The target was N(4)-acetylcytidine amidohydrolase from Gallibacterium. The site was a surface of loops and helices, mixing aromatic and polar side chains, and the binder was an antibody Fv. All structures and outcomes described here were computed predictions, and none was checked by experiment.

Target sequence: MKEITFYQCFRENILNGSKTITIRDDSEKDFKIGSIIDVFTFEQHQWFAKIKILAVTPIQFSQLTEMHAQQENMTLTELKQVIRQIYPNVEQLFVIHYQLVSTDGVNER

Starting Fv: VH: QVQLVQSGAEVKKPGSSVKVSCKASGYTFTKATISWVRQAPGQGLEWIGGINPRNDNTNYNAKFQGRVTITVDKSTTTAYMELSSLRSEDTAVYFCARGGPHRIHGPLYVWGQGTTVTVSS VL: DIQMTQSPSSLSASVGDRVTITCKASQSIDDNLAWYQQKPGKAPKFLIYAAFNKNSGVPDRFSGSGSGTDFTLTISSLQPEDFATYFCQQGYSSPATFGQGTKLEIK

In silico complex, binder last:
């Protein structure tokens, strides 16, 4: 996989380092560890960063923890709500750990 | 940039069918749902239904069930909405819109320019 | 079906005014509410999802709030380009449903 999208509301937290994981379903599990991929907003498909994939780890929705929530920069209740808005009935998820590599500095303001 | 471009205006007789196209570009077509929404003259917005291009799952407003068919052609990244047994009250502007990655009835992030369908007796 | 009721149905205001548009759902929709702006002869424009998350390029004067059944769109200082019709939409359950719209007119 060569790209990933995030909702606009997560852009700032990705860029400032407070959001260091993303949680996806089976359709987005096949990122190569060590690859550098382009990051876009979901709504408008606007490029804003490159990230390096550090790990992809399976998890059940019921096994989400406060640590995952902290890495998502939200409460566990908020994390579970966001995931159910996106994936209403999915139990098998994947934690994608990433590192910010470069940004579109023009759009950070 | 995400763009949805719709086919041109249609004038139809009662009892006929119309098929409106919606060409999507600027994103991976299978990563977002497509919905159809209409607006009769001077009226609000009415959700007709939508489709997930990944698996062809459809969801229709029961008001239109049996008269509407929503399809996609992944090779041309084009969605279609066909409405049959047209009546004068089907006169409206028909919009396609790009939704979220899974939930078909969710928020609609990018809209096509609209297609006017006039049904005249 | 979940009914969405907007208030007011129309509103006259001046440039620089603060306006508030409300949207009420017939049952709880948690935060599954979107707001759209529509100008005459144009497609609706997506503004806000999940009650308060603004789309890219939406000016800071727009804000959304609420959860459950009662939601609010606020424009803190009206600009000439803000005169339009505003719609709310629930995305909680099928079918998606819209409020009847609020027409914001220049006084």

Residues were numbered sequentially along each chain, not by an antibody scheme. In the starting model, VH A32, R98, P101 and Y109 gathered around target F42, and VH R98 hydrogen-bonded to the backbone of target F42 and E43. VH V2 and Y27 lay against target H45, while VH H102 met target I86 and Y87. VL reached target Y7, C9 and Q85. Each mutant was made from, and compared with, the best design so far, called the template.

## Mutant 1: VL position 53

Mutating N to I at position 53 of VL left predicted affinity about the same. This CDR-L2 residue rested against target C9 as either an amide or a branched hydrocarbon, suggesting that the contact was indifferent to polarity. The template kept its asparagine.

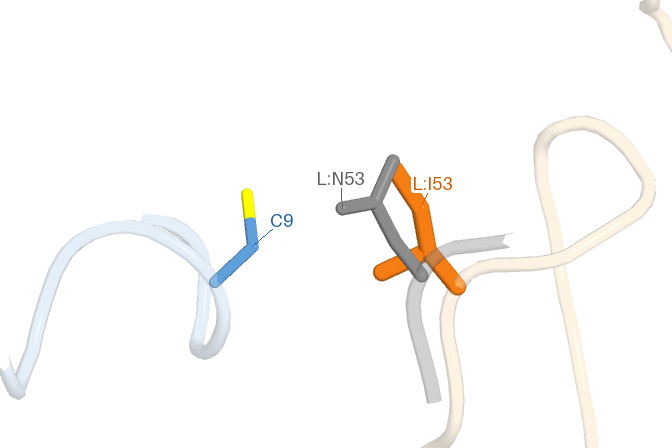
VL N to I at position 53, with the old side chain gray, the new one orange and target C9 blue. Here and below, any dashes link polar atoms that lie close in one sampled model; only those that persist from model to model count as bonds in the text.

## Mutant 2: VH position 27

Y to A at position 27 of VH was predicted to destabilize the complex severely. The CDR-H1 tyrosine had packed against target H45, and with alanine no reliable binding pose emerged. The ring may have supported that contact, the shape of its own loop, or both.

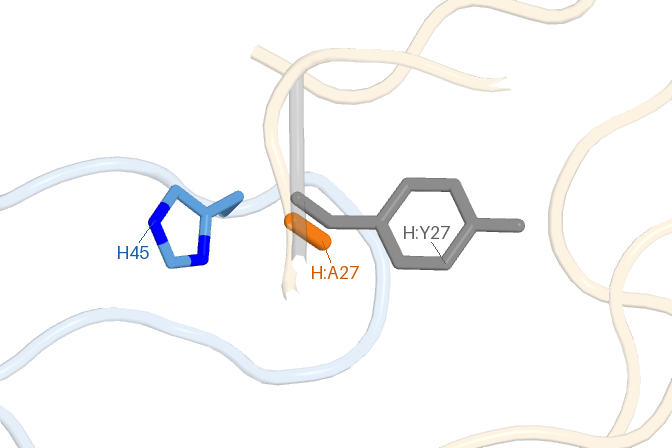
VH Y to A at position 27, beside target H45.

## Mutant 3: VH position 99

With G to M at position 99 of VH, predicted affinity fell steeply. The CDR-H3 glycine had only grazed target F42, and the mutant could not be placed with confidence. Methionine may have lacked room, or disfavored a backbone shape open to glycine.

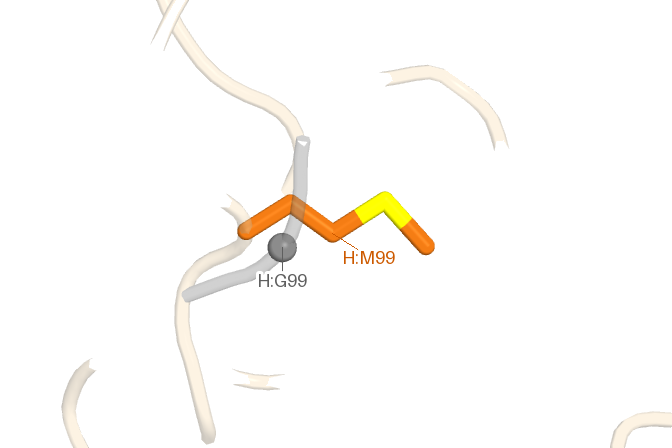
VH G to M at position 99, with the mutant superimposed on the template's pose.

## Mutant 4: VH position 109

The mutant with Y to R at position 109 of VH scored far below the template. This CDR-H3 tyrosine had lain against target F42 and E43. Although arginine could in principle pair with the glutamate, the model found no dependable pose, which suggested that a ring served better here than a complementary charge.

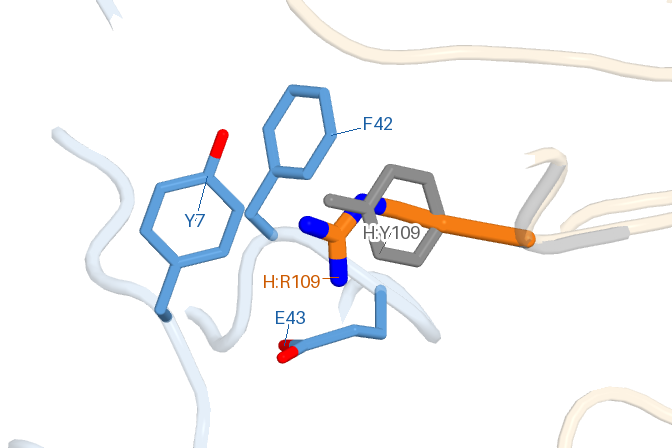
VH Y to R at position 109, overlaid on the template's pose near target Y7, F42 and E43.

## Mutant 5: VL position 51

A to F at position 51 of VL was predicted to improve binding. The CDR-L2 alanine had made no consistent contact, whereas phenylalanine reached target E78 and V82. Its neighbor VL F52 also settled against target C9, F10 and V82. In exchange, VH R98 lost its hydrogen bond to the target E43 backbone, and VL Y49 left target Y7. The gain may have reflected this wider repacking more than the new ring's own contacts. The mutant became the template.

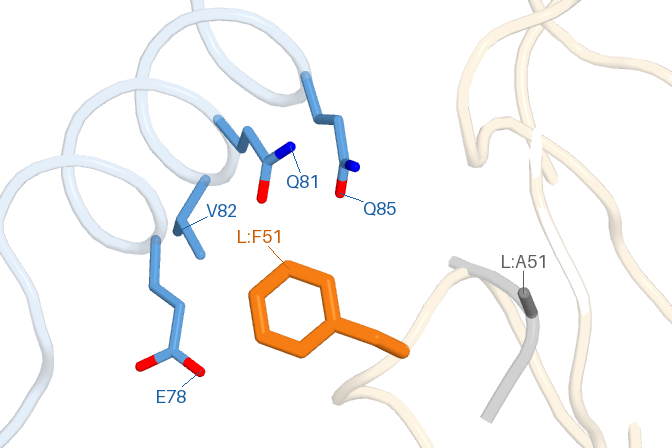
VL A to F at position 51, with the earlier binder overlaid on the new pose near target E78, Q81, V82 and Q85.

## Mutant 6: VL position 51

F to R at position 51 of VL scored about level with the template. Arginine gave up the packing on target E78 and V82 and found no lasting partner, but VH R98 regained its bond to the target E43 backbone. These changes may have offset each other, or the ring's contacts may have mattered little in this background. Phenylalanine was retained.

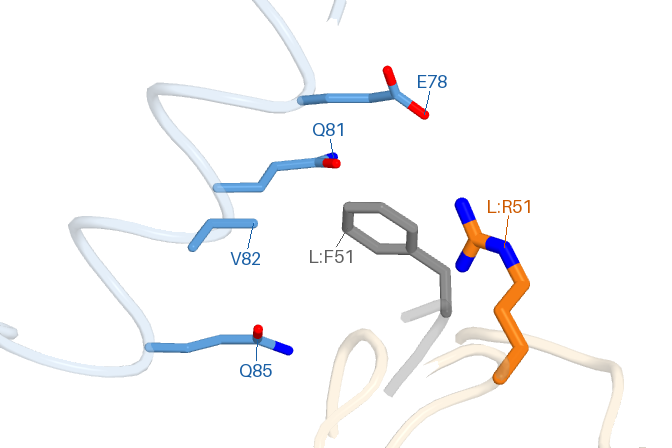
VL F to R at position 51, near target E78, Q81, V82 and Q85.

## Mutant 7: VH positions 57 and 109, VL position 54

Together, N to E at position 57 of VH, Y to F at position 109 of VH and K to D at position 54 of VL were predicted to stabilize the complex. VH position 57, in CDR-H2, made no steady contact in either form. VH F109 packed on target Y7, F42 and E43, as the template's tyrosine had, so these contacts needed no hydroxyl. VL K54 had brushed target Q8, while the aspartate lay against target E43 despite their like charges.

Elsewhere, VH R98 recovered its bond to the target E43 backbone, VL F51 traded target E78 for Q85, and VL F52 reached target Y7. No single mutation could be credited, and all three were carried forward.

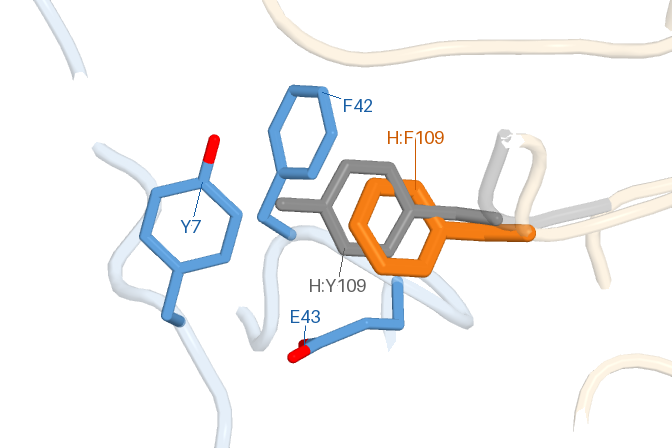
VH Y to F at position 109, with target Y7, F42 and E43.

## Mutant 8: VL position 32

With N to S at position 32 of VL, predicted affinity rose. Both side chains hydrogen-bonded from CDR-L1 to target Q85, and the only other change was that VL S56 left target Q8. The smaller serine may have made the bond with less crowding, though the contacts alone did not explain the gain. Serine entered the template.

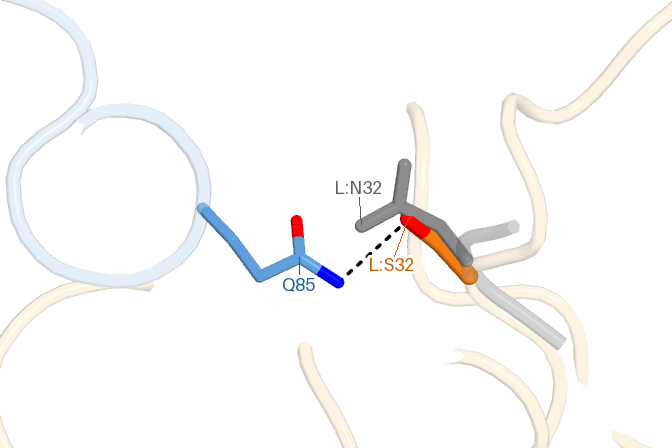
VL N to S at position 32, beside target Q85.

## Mutant 9: VH position 100

G to Y at position 100 of VH was predicted to impair binding. The CDR-H3 glycine had skimmed target Y7 and F42. The new tyrosine packed against target Y7, but VH F109 lost its own contact with that residue. The added ring thus seemed to displace an existing interaction, and glycine was kept.

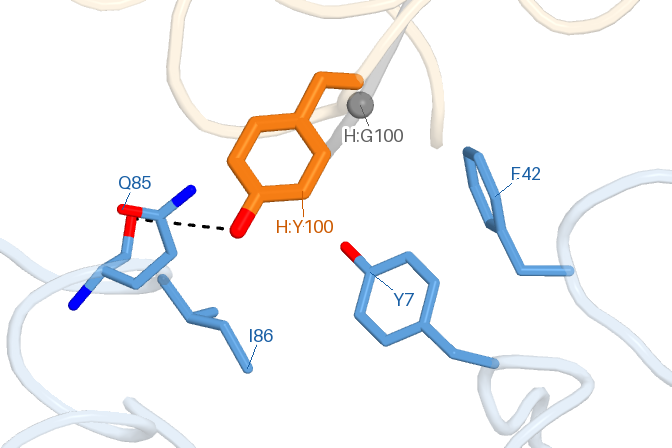
VH G to Y at position 100, among target Y7, F42, Q85 and I86.

## Mutant 10: VL positions 32, 51 and 54

A VL mutant combining S to N at position 32, F to L at position 51 and D to K at position 54 was expected to be a much weaker binder. Asparagine only grazed target Q85, where serine had hydrogen-bonded. Leucine lost the ring's packing on target Q81, V82 and Q85, and lysine exchanged target C9 for glancing contact with Q8 and E43.

VL Y49 also lost a hydrogen bond to target Q85. New contacts from VH R103 to the target R84 backbone and from VL F52 to target V82 did not compensate. A loosened hold around target Q85 was a plausible cause, but the mutations' effects could not be separated.

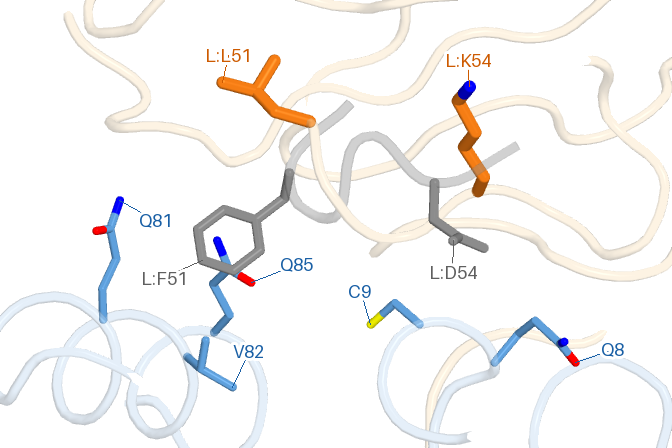
VL F to L at position 51 and D to K at position 54, with target Q8, C9, Q81, V82 and Q85.

## Mutant 11: VH positions 26 and 100, VL position 54

The combination of G to Q at position 26 of VH, G to I at position 100 of VH and D to Y at position 54 of VL scored far below the template. Glutamine lost glycine's faint contact with target H45, isoleucine pressed on target Y7 where glycine had only skimmed it, and tyrosine scarcely reached target C9, against which aspartate had packed.

VH T28 gained target H45, VL D31 bonded to target Q85, and VL F51 traded target Q81 for F10, while VH R98 lost its bond to the target E43 backbone. Replacing the glycines may have strained the loops, but no mutation could be singled out.

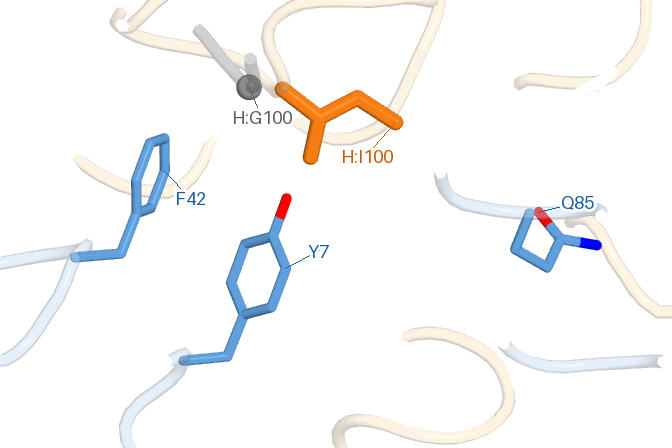
VH G to I at position 100, near target Y7, F42 and Q85.

## Mutant 12: VH position 26

G to S at position 26 of VH was predicted to destabilize the complex greatly. Only a light touch on target H45 disappeared, too little to explain the result. Since the glutamine-bearing mutant had also fared badly, CDR-H1 may have needed backbone angles that glycine adopts most easily.

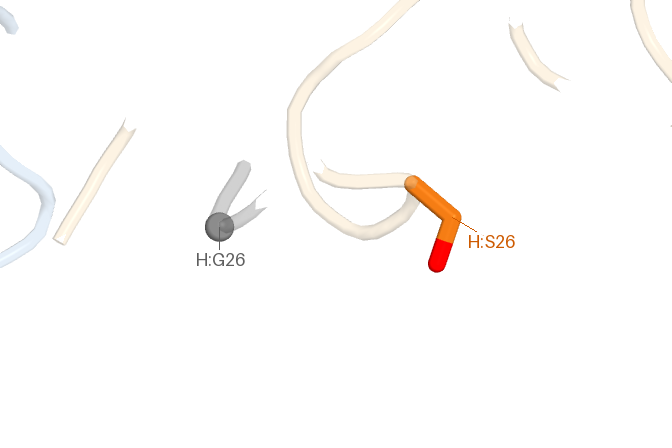
VH G to S at position 26, with the earlier binder superimposed on the new pose.

## Mutant 13: VL position 52

After mutation of F to P at position 52 of VL, predicted affinity fell sharply. Phenylalanine had lain against target Y7 and C9, whereas proline made no stable contact. VL S32 also lost its bond to target Q85, and VL F51 left target Q81 and Q85. Besides removing an aromatic surface, proline probably distorted CDR-L2 through its constrained backbone.

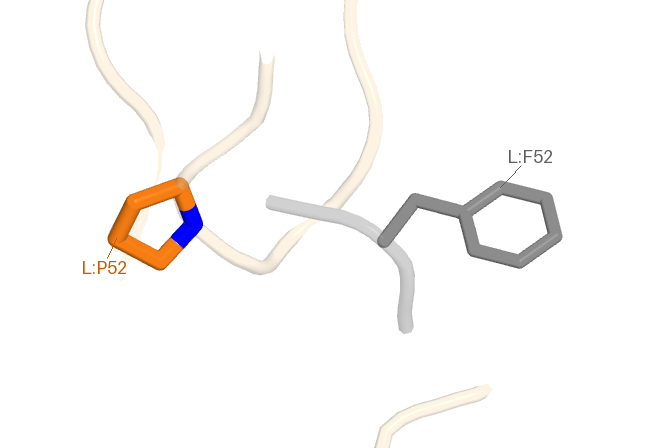
VL F to P at position 52, with the earlier binder overlaid on the new pose.

## Mutant 14: VL position 51

F to Y at position 51 of VL was predicted to impair binding severely. Tyrosine kept the packing on target Q81, V82 and Q85 and added a hydrogen bond to Q81, so the contacts did not account for the loss. One possibility was that stripping water from the hydroxyl, or making room for it, cost more than the bond returned.

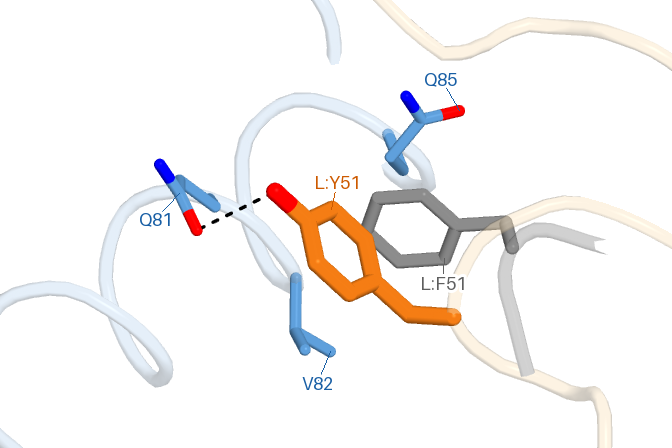
VL F to Y at position 51, with target Q81, V82 and Q85.

## Mutant 15: VL position 32

The mutant with S to Q at position 32 of VL was expected to be a far weaker binder. Glutamine leaned on target Q85 without serine's hydrogen bond, and VL S56 returned to target Q8. Taken with serine's advantage over asparagine, this suggested that the space suited a short polar side chain.

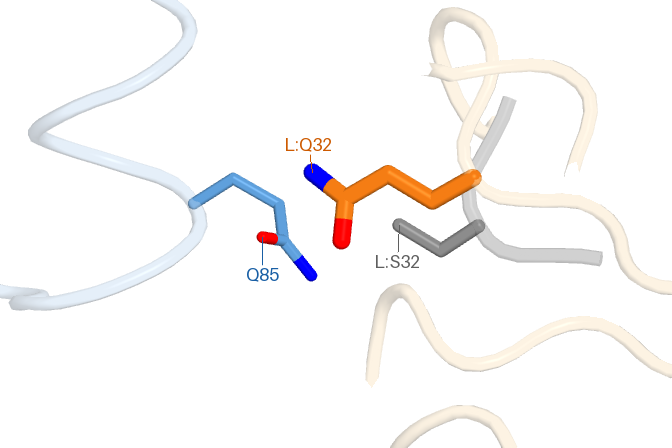
VL S to Q at position 32, beside target Q85.

## Mutant 16: VH position 27

Y to R at position 27 of VH scored far below the template. Tyrosine had rested on target H45, and with arginine no trustworthy pose was obtained. Neither a small side chain nor a long charged one had substituted for tyrosine, pointing to a role for its ring.

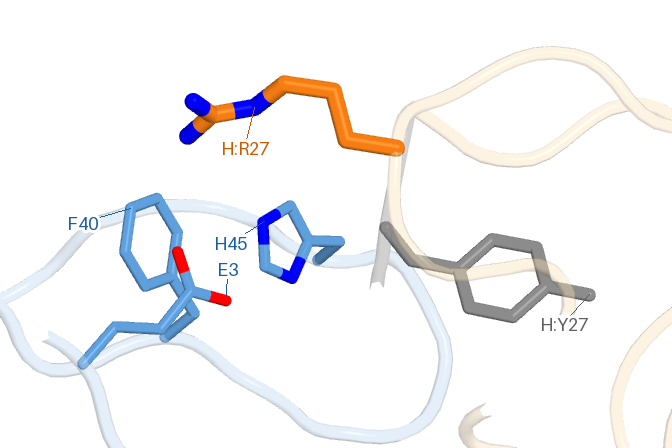
VH Y to R at position 27, near target E3, F40 and H45.

## The resulting design

The best design overall was mutant 8. In VH it carried N to E at position 57 and Y to F at position 109. In VL it carried N to S at position 32, A to F at position 51 and K to D at position 54. It was expected to be a far stronger binder than the starting Fv, and its interface was modelled with moderate confidence.

Final Fv: VH: QVQLVQSGAEVKKPGSSVKVSCKASGYTFTKATISWVRQAPGQGLEWIGGINPRNDETNYNAKFQGRVTITVDKSTTTAYMELSSLRSEDTAVYFCARGGPHRIHGPLFVWGQGTTVTVSS VL: DIQMTQSPSSLSASVGDRVTITCKASQSIDDSLAWYQQKPGKAPKFLIYAFFNDNSGVPDRFSGSGSGTDFTLTISSLQPEDFATYFCQQGYSSPATFGQGTKLEIK

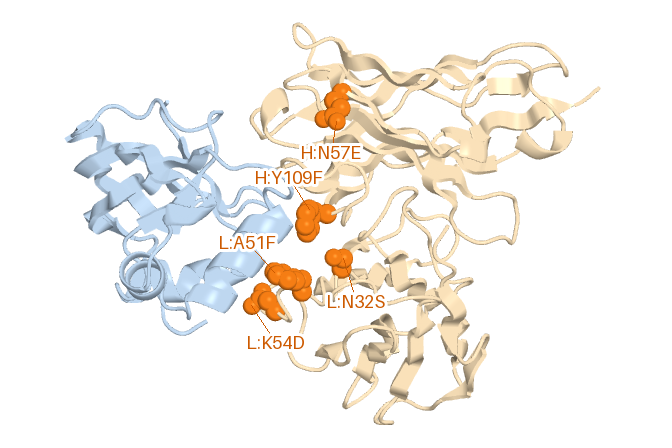
The whole final complex, with the target pale blue, the binder pale orange and the mutated side chains as orange spheres.

## What the target favored

In VH, the predictions favored aromatic rings at position 27, against target H45, and position 109, against target Y7, F42 and E43. Arginine suited neither place. VH A32, R98 and P101 surrounded target F42, with R98 bonding to the target backbone, and VH H102 covered target I86 and Y87, although these positions were never varied. Glycine was preferred at VH positions 26, 99 and 100, despite making little contact.

In VL, they favored a small hydrogen-bonding residue at position 32 for target Q85, phenylalanine at position 52 against target Y7 and C9, and phenylalanine at position 51 against the target helix bearing Q81, V82 and Q85. Arginine matched that last ring in an earlier template, and VL D54, VH E57 and VH F109 were supported only as a group. The changes to avoid were replacing those VH glycines, removing the VH rings, and placing glutamine at VL position 32, tyrosine at VL position 51 or proline at VL position 52.